# Editing a minibinder against a Fusobacteriales phage-associated protein

The target is a phage-associated protein from Fusobacteriales.

Target sequence: MLKYDALDIAKYIIRWCDKNKLRITNLQLQKILFFIQKESIRKRGYGIFSNRIEAWQYGPVVPDVFYQFAGFGAMKLVLYEDLFSDVSPKDIIDDQSKEIIEGILREYIHVSPWDLVAKSHVSNGAWANSISMGEKYPITDQDISYEILKGL

Starting binder: MSFFKDKIEEIIFDFFSEDYTVKELKQQEKELREILEEYFKSTKDKKDRKEIKRILKILDFLEEELDELEEEEEEEQ

Modelled complex:
């Protein structure tokens, strides 16, 4: 099963947004990465990326991606050439994975930050169960699978 | 979990608005820089220091962009 580094997925997302004259914040990116992982597991039985997801106060976060873009603060993310000259080439992601990513983007890119956080805080879901076990507790693919099985 | 990482999360996720003003973004940058510089002085972990330097480089780059935007807004009022 092909799994990517979440940073490569994030760069694809940012480039997709740019091509569609959209911009995305770090907060939006983290929630969208979670929903992409969930959709991949729902459709294929396995996640799209291997990076750890953690349950943070404002929803699921992929720390490897969060800190990569932390310098932007709440600003919209841009892959400035001066800062990201060694970014992966376009199109390293297979077509099935792109379809999953873009489907989630179309669904969530216009959703308000408040609604994105709320949607990631589903009662008895993966985030809720993990956050109850401790701050920044991991959310595994198995946790997400259980959320899907519950119809959440 | 480190105090430093918790503060970064709080700063970045403190705003749930899509319409930040340039002044709000500059204030957030200032707070983030202060936390990062303090942590850099206090830690000896080479991995953390490298990551902090990378984040500060992004902040330095974006500070110039924010300064230009603020000057443009002042000229337009």
């Amino acid at each position: 099963m092909l799994k990517y580094d979440a940073l490569d997925i994030a760069k694809y997302i940012i480039r997709w947004c740019d091509k569609n004259k959209l911009r995305i914040t770090n907060l939006q990116l983290q929630k969208i990465l979670f929903f992409i992982q969930k959709e991949s597991i729902r459709k294929r039985g396995y996640g799209i990326f291997s990076n750890r997801i953690e349950a943070w106060q404002y929803g699921p976060v992929v720390p490897d991606v969060f800190y990569q873009f932390a310098g932007f603060g709440a600003m919209k993310l841009v892959l400035y050439e001066d800062l990201f000259s060694d970014v992966s080439p376009k199109d390293i992601i297979d077509d099935q994975s792109k379809e999953i990513i873009e489907g989630i983007l179309r669904e969530y890119i216009h959703v308000s930050p408040w609604d994105l956080v709320a949607k990631s805080h589903v009662s008895n879901g993966a985030w809720a169960n993990s956050i109850s076990m401790g701050e920044k507790y991991p959310i595994t693919d198995q946790d997400i699978s259980y959320e899907i099985l519950k119809g959440l | 979990m480190s105090f430093f990482k918790d503060k970064i999360e709080e700063i970045i996720f403190d705003f749930f608005s899509e319409d930040y003003t340039v002044k709000e973004l500059k204030q957030q940058e200032k707070e983030l820089r202060e936390i990062l510089e303090e942590y850099f002085k206090s830690t000896k972990d080479k991995k953390d220091r490298k990551e902090i330097k990378r984040i500060l480089k992004i902040l330095d780059f974006l500070e110039e962009e924010l300064d230009e935007l603020e000057e443009e807004e002042e000229e337009e009022q």

Every structure and effect described here is a computed prediction, not a measurement.

## Step 1: Q28S and I55K

Binder Q28, on helix 2, lies against target G73 and A74 and hydrogen-bonds to the A74 backbone. Binder I55, on helix 3, rests on target A70. The double edit is predicted to bind far more loosely than the starting design, which remains the parent sequence. No reliable pose emerges. Burying a lysine or shortening the glutamine could each be responsible.

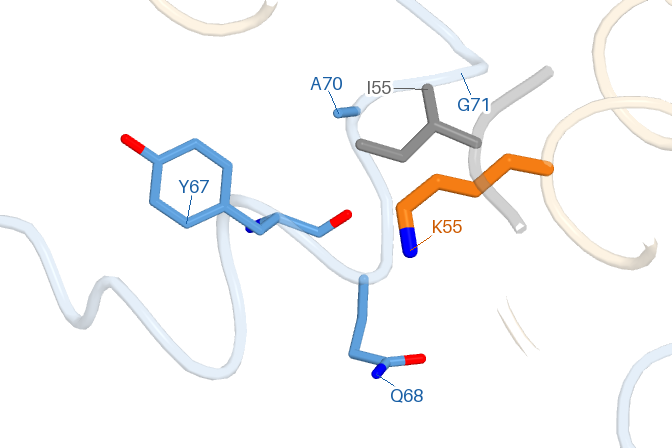
I55K beside target Y67, Q68, A70 and G71, with the old side chain gray, the new one orange and target residues blue. Only one of the repeated predictions is pictured each time, with dashes for its possible hydrogen bonds; only those that persist from model to model count as bonds in the text.

## Step 2: E29Q

Binder E29, on helix 2, has no consistent partner on the target. According to the prediction, E29Q binds better, and it becomes the parent sequence. The glutamine hydrogen-bonds to the backbone of target G71 and leans on M75. The likely reason is that an amide can donate a hydrogen bond to a backbone carbonyl, which a carboxylate cannot.

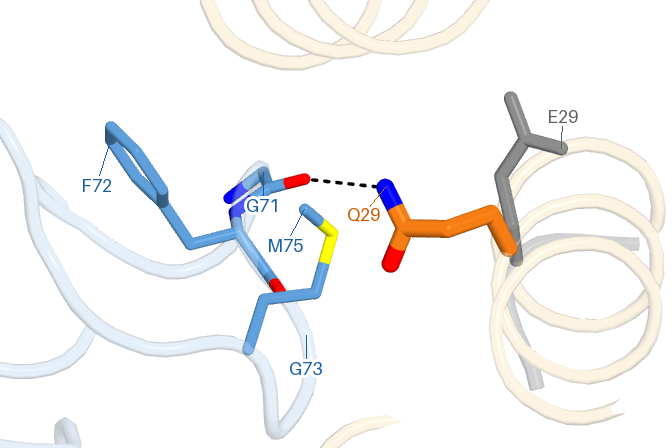
E29Q with target G71, F72, G73 and M75.

## Step 3: L62N

Binder L62, on helix 3, sits among target F72, M75 and Y80. The modelled interface improves with L62N, so the edit is carried forward. Asparagine still touches target F72 and M75, and it hydrogen-bonds to Y80 and the G71 backbone. This site looks hydrophobic but apparently rewards a side chain that satisfies its polar groups.

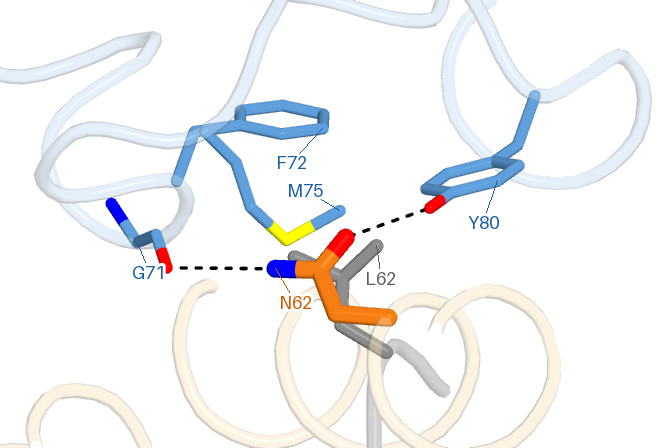
L62N among target G71, F72, M75 and Y80.

## Step 4: L25F

Binder L25, on helix 2, contacts target A74 and M75. L25F leaves a much weaker predicted binder and is dropped. The ring touches the same two residues, but binder Q29 loses a hydrogen bond to the target F72 backbone. The extra bulk may disturb that neighbouring amide.

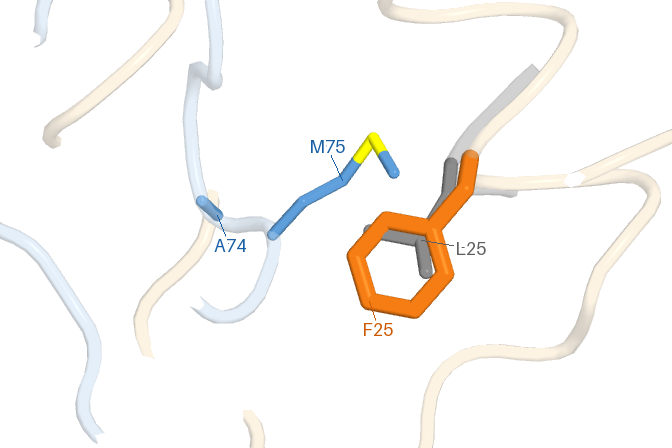
L25F next to target A74 and M75.

## Step 5: R54H

Binder R54, on helix 3, lies along target Q68 and hydrogen-bonds to the backbone of Y67 and Q68. In predicted binding, R54H is about indistinguishable from the parent sequence, which stays. Histidine hydrogen-bonds to target Q68 and reaches F84, plausibly making up for the lost bond to Y67.

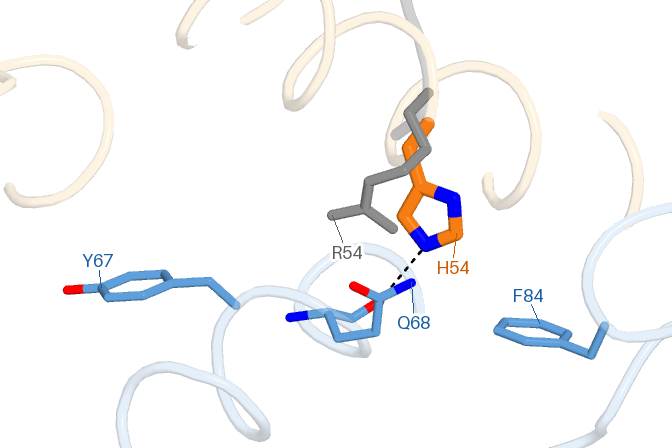
R54H with target Y67, Q68 and F84.

## Step 6: Q28N and L32V

On binder helix 2, Q28 touches target G73 and bonds to the A74 backbone, while binder L32 grazes target A70, G71 and G73. The prediction has this variant binding far worse, and it is set aside. Both new residues keep most of those contacts, though the asparagine misses target G73 and binder L25 leaves target A74. Shortening both side chains may loosen the packing, but these small changes hardly explain so large a drop.

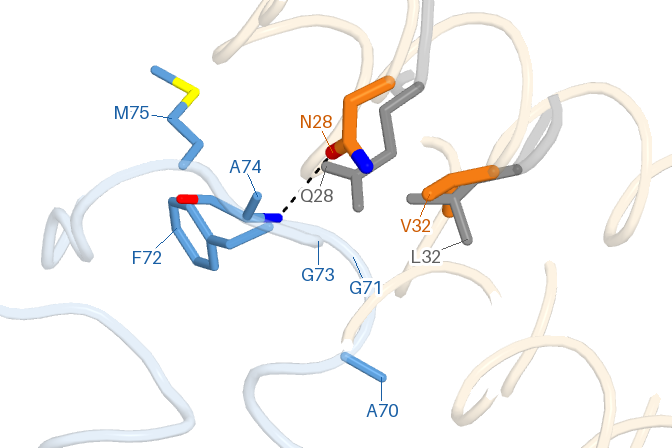
Q28N and L32V along the target stretch from A70 to M75.

## Step 7: R54K

Lysine replaces binder R54, the hydrogen-bond donor to the target backbone at Y67 and Q68. The computed interface is about as good as that of the parent sequence, which is retained. Yet lysine makes no persistent target contact, suggesting that the arginine's hydrogen bonds are dispensable in this background.

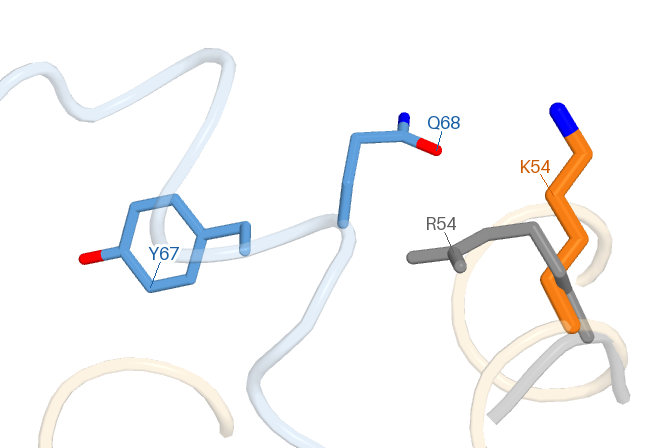
R54K near target Y67 and Q68.

## Step 8: E51R

Binder E51, on helix 3, only brushes target Y67. E51R gives a weaker predicted binder and is not kept. The arginine finds no stable partner, and nearby binder R54 trades its backbone bond to target Y67 for one to L83. Perhaps the glutamate helps position R54, one helical turn away.

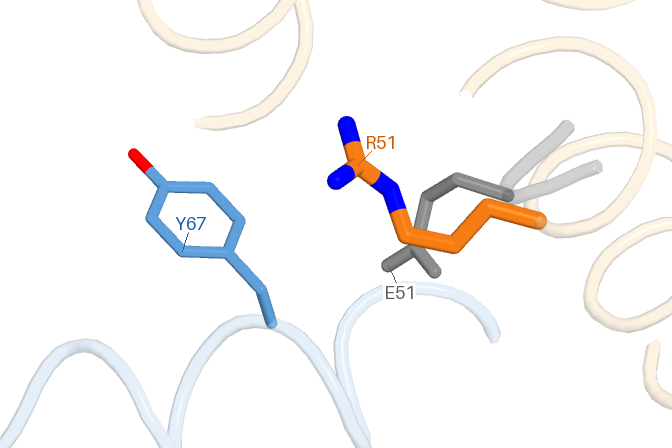
E51R beside target Y67.

## Step 9: D6G and E51H

Binder D6, on helix 1, has a marginal contact with target K136, as binder E51 does with target Y67. The pair is expected to bind more loosely than the parent sequence and is discarded. Glycine has no lasting contact, histidine still skims target Y67, and binder R54 shifts from target Y67 and Q68 to L83. Either a less stable helix 1 or the missing glutamate could be the cause.

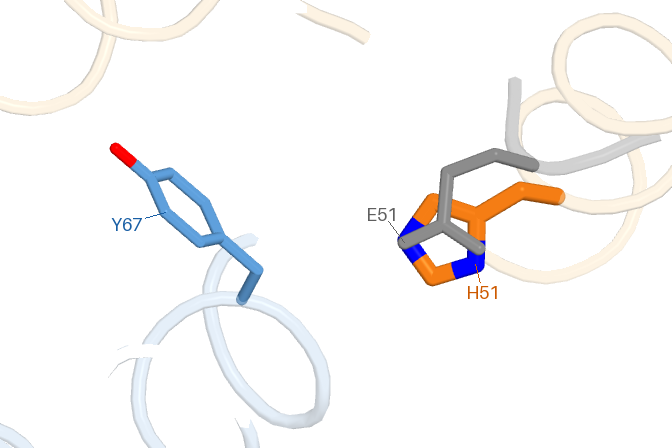
E51H beside target Y67.

## Step 10: K5Y and F13Y

On helix 1, binder K5 rests on target Y67, and binder F13 contacts target L27, W56, Y58 and F66. According to the prediction, the variant binds better, and both edits enter the parent sequence. Binder Y5 spans target Y67 and A70, while binder Y13 keeps only target L27 and Y58. Binder I8 gains target F66 and A70, and binder I11 gains target A74. Helix 1 seems to settle more favorably, though neither tyrosine can be credited alone.

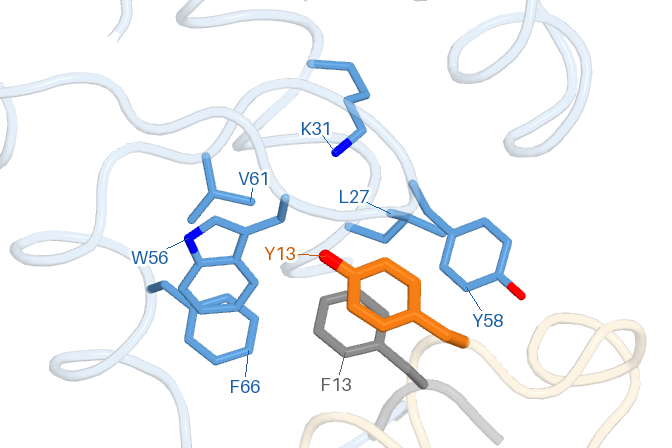
F13Y among target L27, K31, W56, Y58, V61 and F66.

## Step 11: E51L and F61I

Binder E51 lightly touches target Y67, and binder F61, further along helix 3, covers target Y80, D82 and L83. The modelled interface is far poorer, so the parent sequence stands. Leucine meets target Y67 and Q68, but isoleucine reaches only Y80, and binder Y5 and I8 lose their recently gained contacts. Removing the broad aromatic face may hurt, but this step cannot separate the edits.

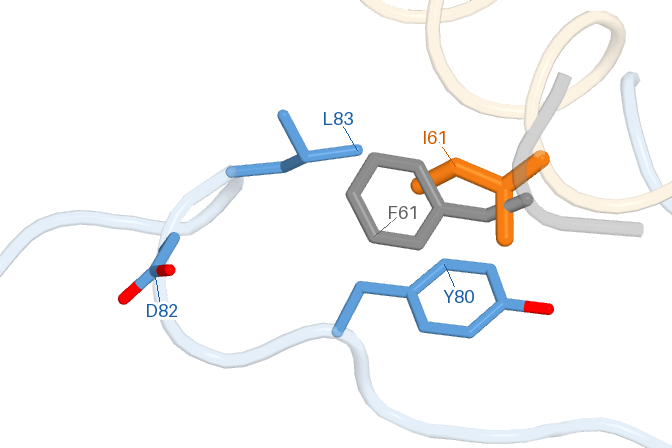
F61I with target Y80, D82 and L83.

## Step 12: I55N

Binder I55 now makes only a glancing contact with target G71. I55N leaves the binder weaker in the prediction and is dropped. Asparagine nevertheless hydrogen-bonds to the target backbone at Y67, A70 and G71, while binder Y5 and I8 come off target A70. The new bonds may not repay the cost of burying an amide and unsettling helix 1.

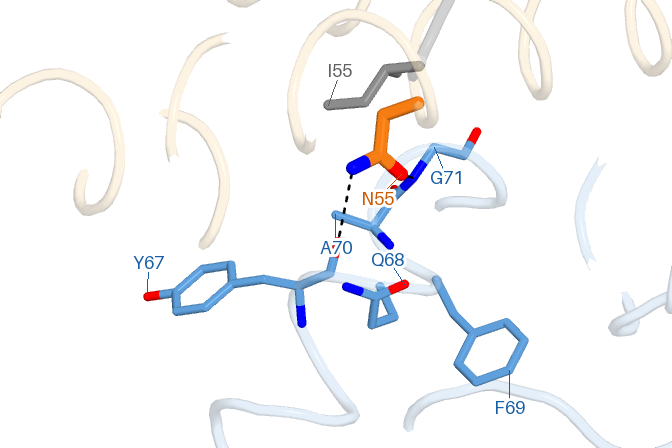
I55N along the target stretch from Y67 to G71.

## Step 13: I12V

Binder I12, on helix 1, nestles against target L27 and F66. I12V is predicted to bind about as tightly as the parent sequence and is not adopted. Valine keeps both partners and adds target G73, so a slightly smaller branched hydrophobe appears sufficient.

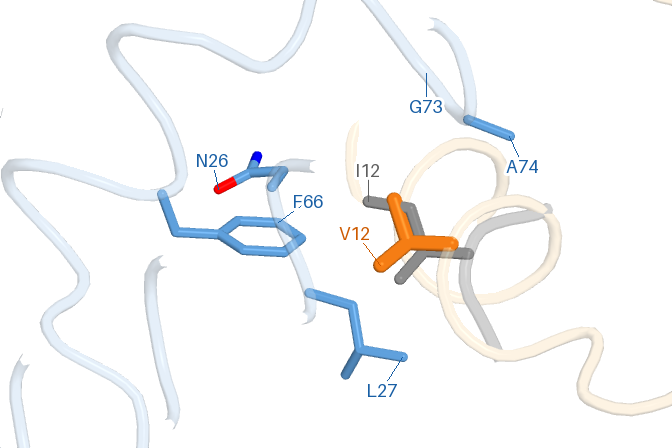
I12V among target N26, L27, F66, G73 and A74.

## Step 14: R54Q

Binder R54 still bonds to the backbone of target Y67 and Q68. The prediction puts R54Q far below the parent sequence, and arginine stays. Glutamine holds no steady contact, and binder Y5 and I8 lose packing. Since lysine is tolerated without contacts and histidine with them, this position may need either positive charge or a direct hold on the target. Those variants precede the tyrosine edits, however, so the background may matter too.

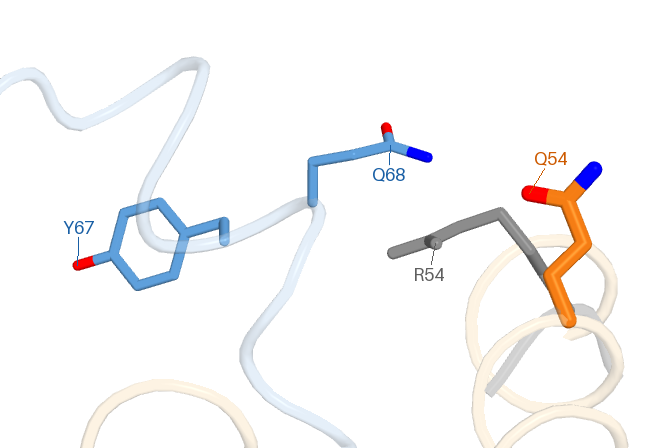
R54Q near target Y67 and Q68.

## Step 15: E51L

Binder E51, at the fringe of target Y67, now becomes leucine on its own. The computed interface is far worse, and the edit is rejected. Leucine lies against target Y67, but binder Y5 loses target A70 and binder I8 loses target F66 and A70. The glutamate's value is probably indirect, perhaps electrostatic. This edit could also account for the drop in step 11, leaving the effect of F61I unknown.

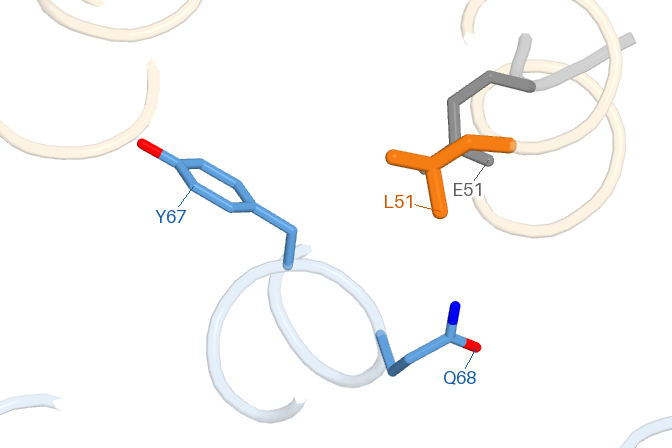
E51L with target Y67 and Q68.

## Step 16: N62F

Binder N62 touches target F72 and M75 and hydrogen-bonds to Y80 and the G71 backbone. N62F makes a much weaker predicted binder, so asparagine remains. The ring contacts target F72, M75 and Y80, but the hydrogen bonds vanish and the binder shifts on the target. As with the original leucine, hydrophobic contact seems a poor substitute for the amide, and the bulk probably adds strain.

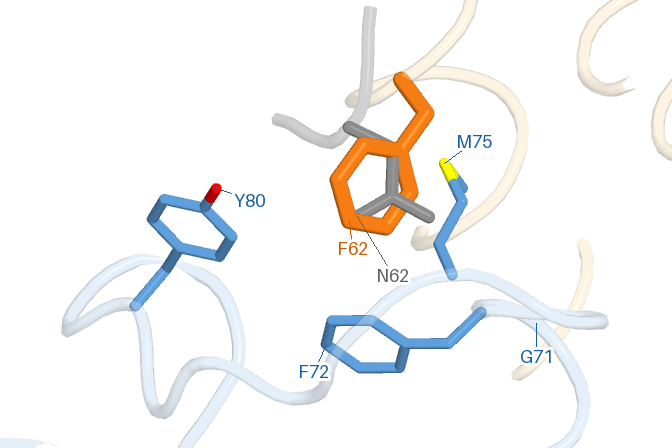
N62F among target G71, F72, M75 and Y80.

## Step 17: I58K and F61I

On helix 3, binder I58 fits against target G71, F72 and L83, and binder F61 against target Y80, D82 and L83. Predicted binding is far looser with these edits, and neither is kept. The binder cannot be placed with confidence. A charge in the hydrophobic site of I58 is a plausible cause, although F61I may contribute.

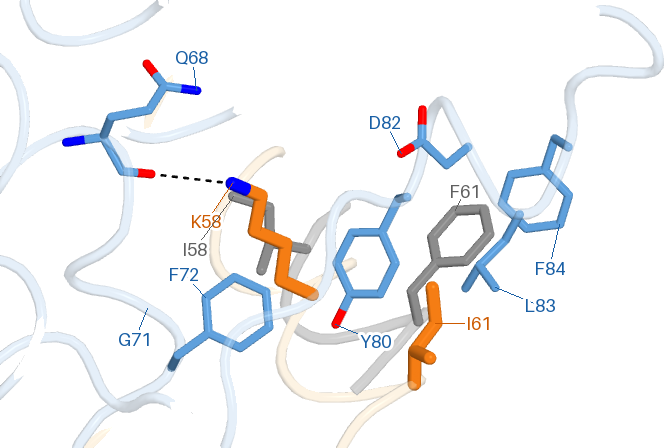
I58K and F61I with target Q68, G71, F72, Y80, D82, L83 and F84.

## The final design and what the target wants

The best design comes from step 10 and carries K5Y, F13Y, E29Q and L62N. It is predicted to bind far better than the starting design, with a confidently modelled interface.

Final binder: MSFFYDKIEEIIYDFFSEDYTVKELKQQQKELREILEEYFKSTKDKKDRKEIKRILKILDFNEEELDELEEEEEEEQ

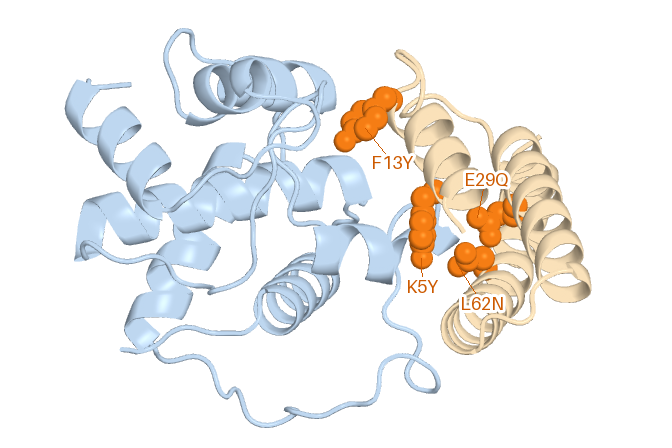
The final complex, with the target pale blue, the binder pale orange and the side chains that differ from the start as orange spheres.

The predictions favor amides at binder positions 29 and 62, where both hydrogen-bond to the target G71 backbone and the latter also to target Y80. Around them, the favored design is hydrophobic: binder I58, L59, F61 and L66 cover target G71, F72, M75, Y80 and L83. On helix 1, the predictions favor tyrosines at 5 and 13, tested only together, and accept isoleucine or valine at 12, against target L27 and F66. At the edge, they prefer glutamate at binder position 51 and arginine at 54, with lysine or histidine comparable in the earlier background.

The predictions argue against phenylalanine at binder positions 25 and 62, asparagine at 55, glutamine at 54 and replacing E51. Lysine at 55 or 58 and shorter side chains at 28 and 32 are also suspect, though only from paired edits. Added contacts are not enough: several poorer variants gain some while losing the packing of binder Y5 and I8 around target F66 and A70.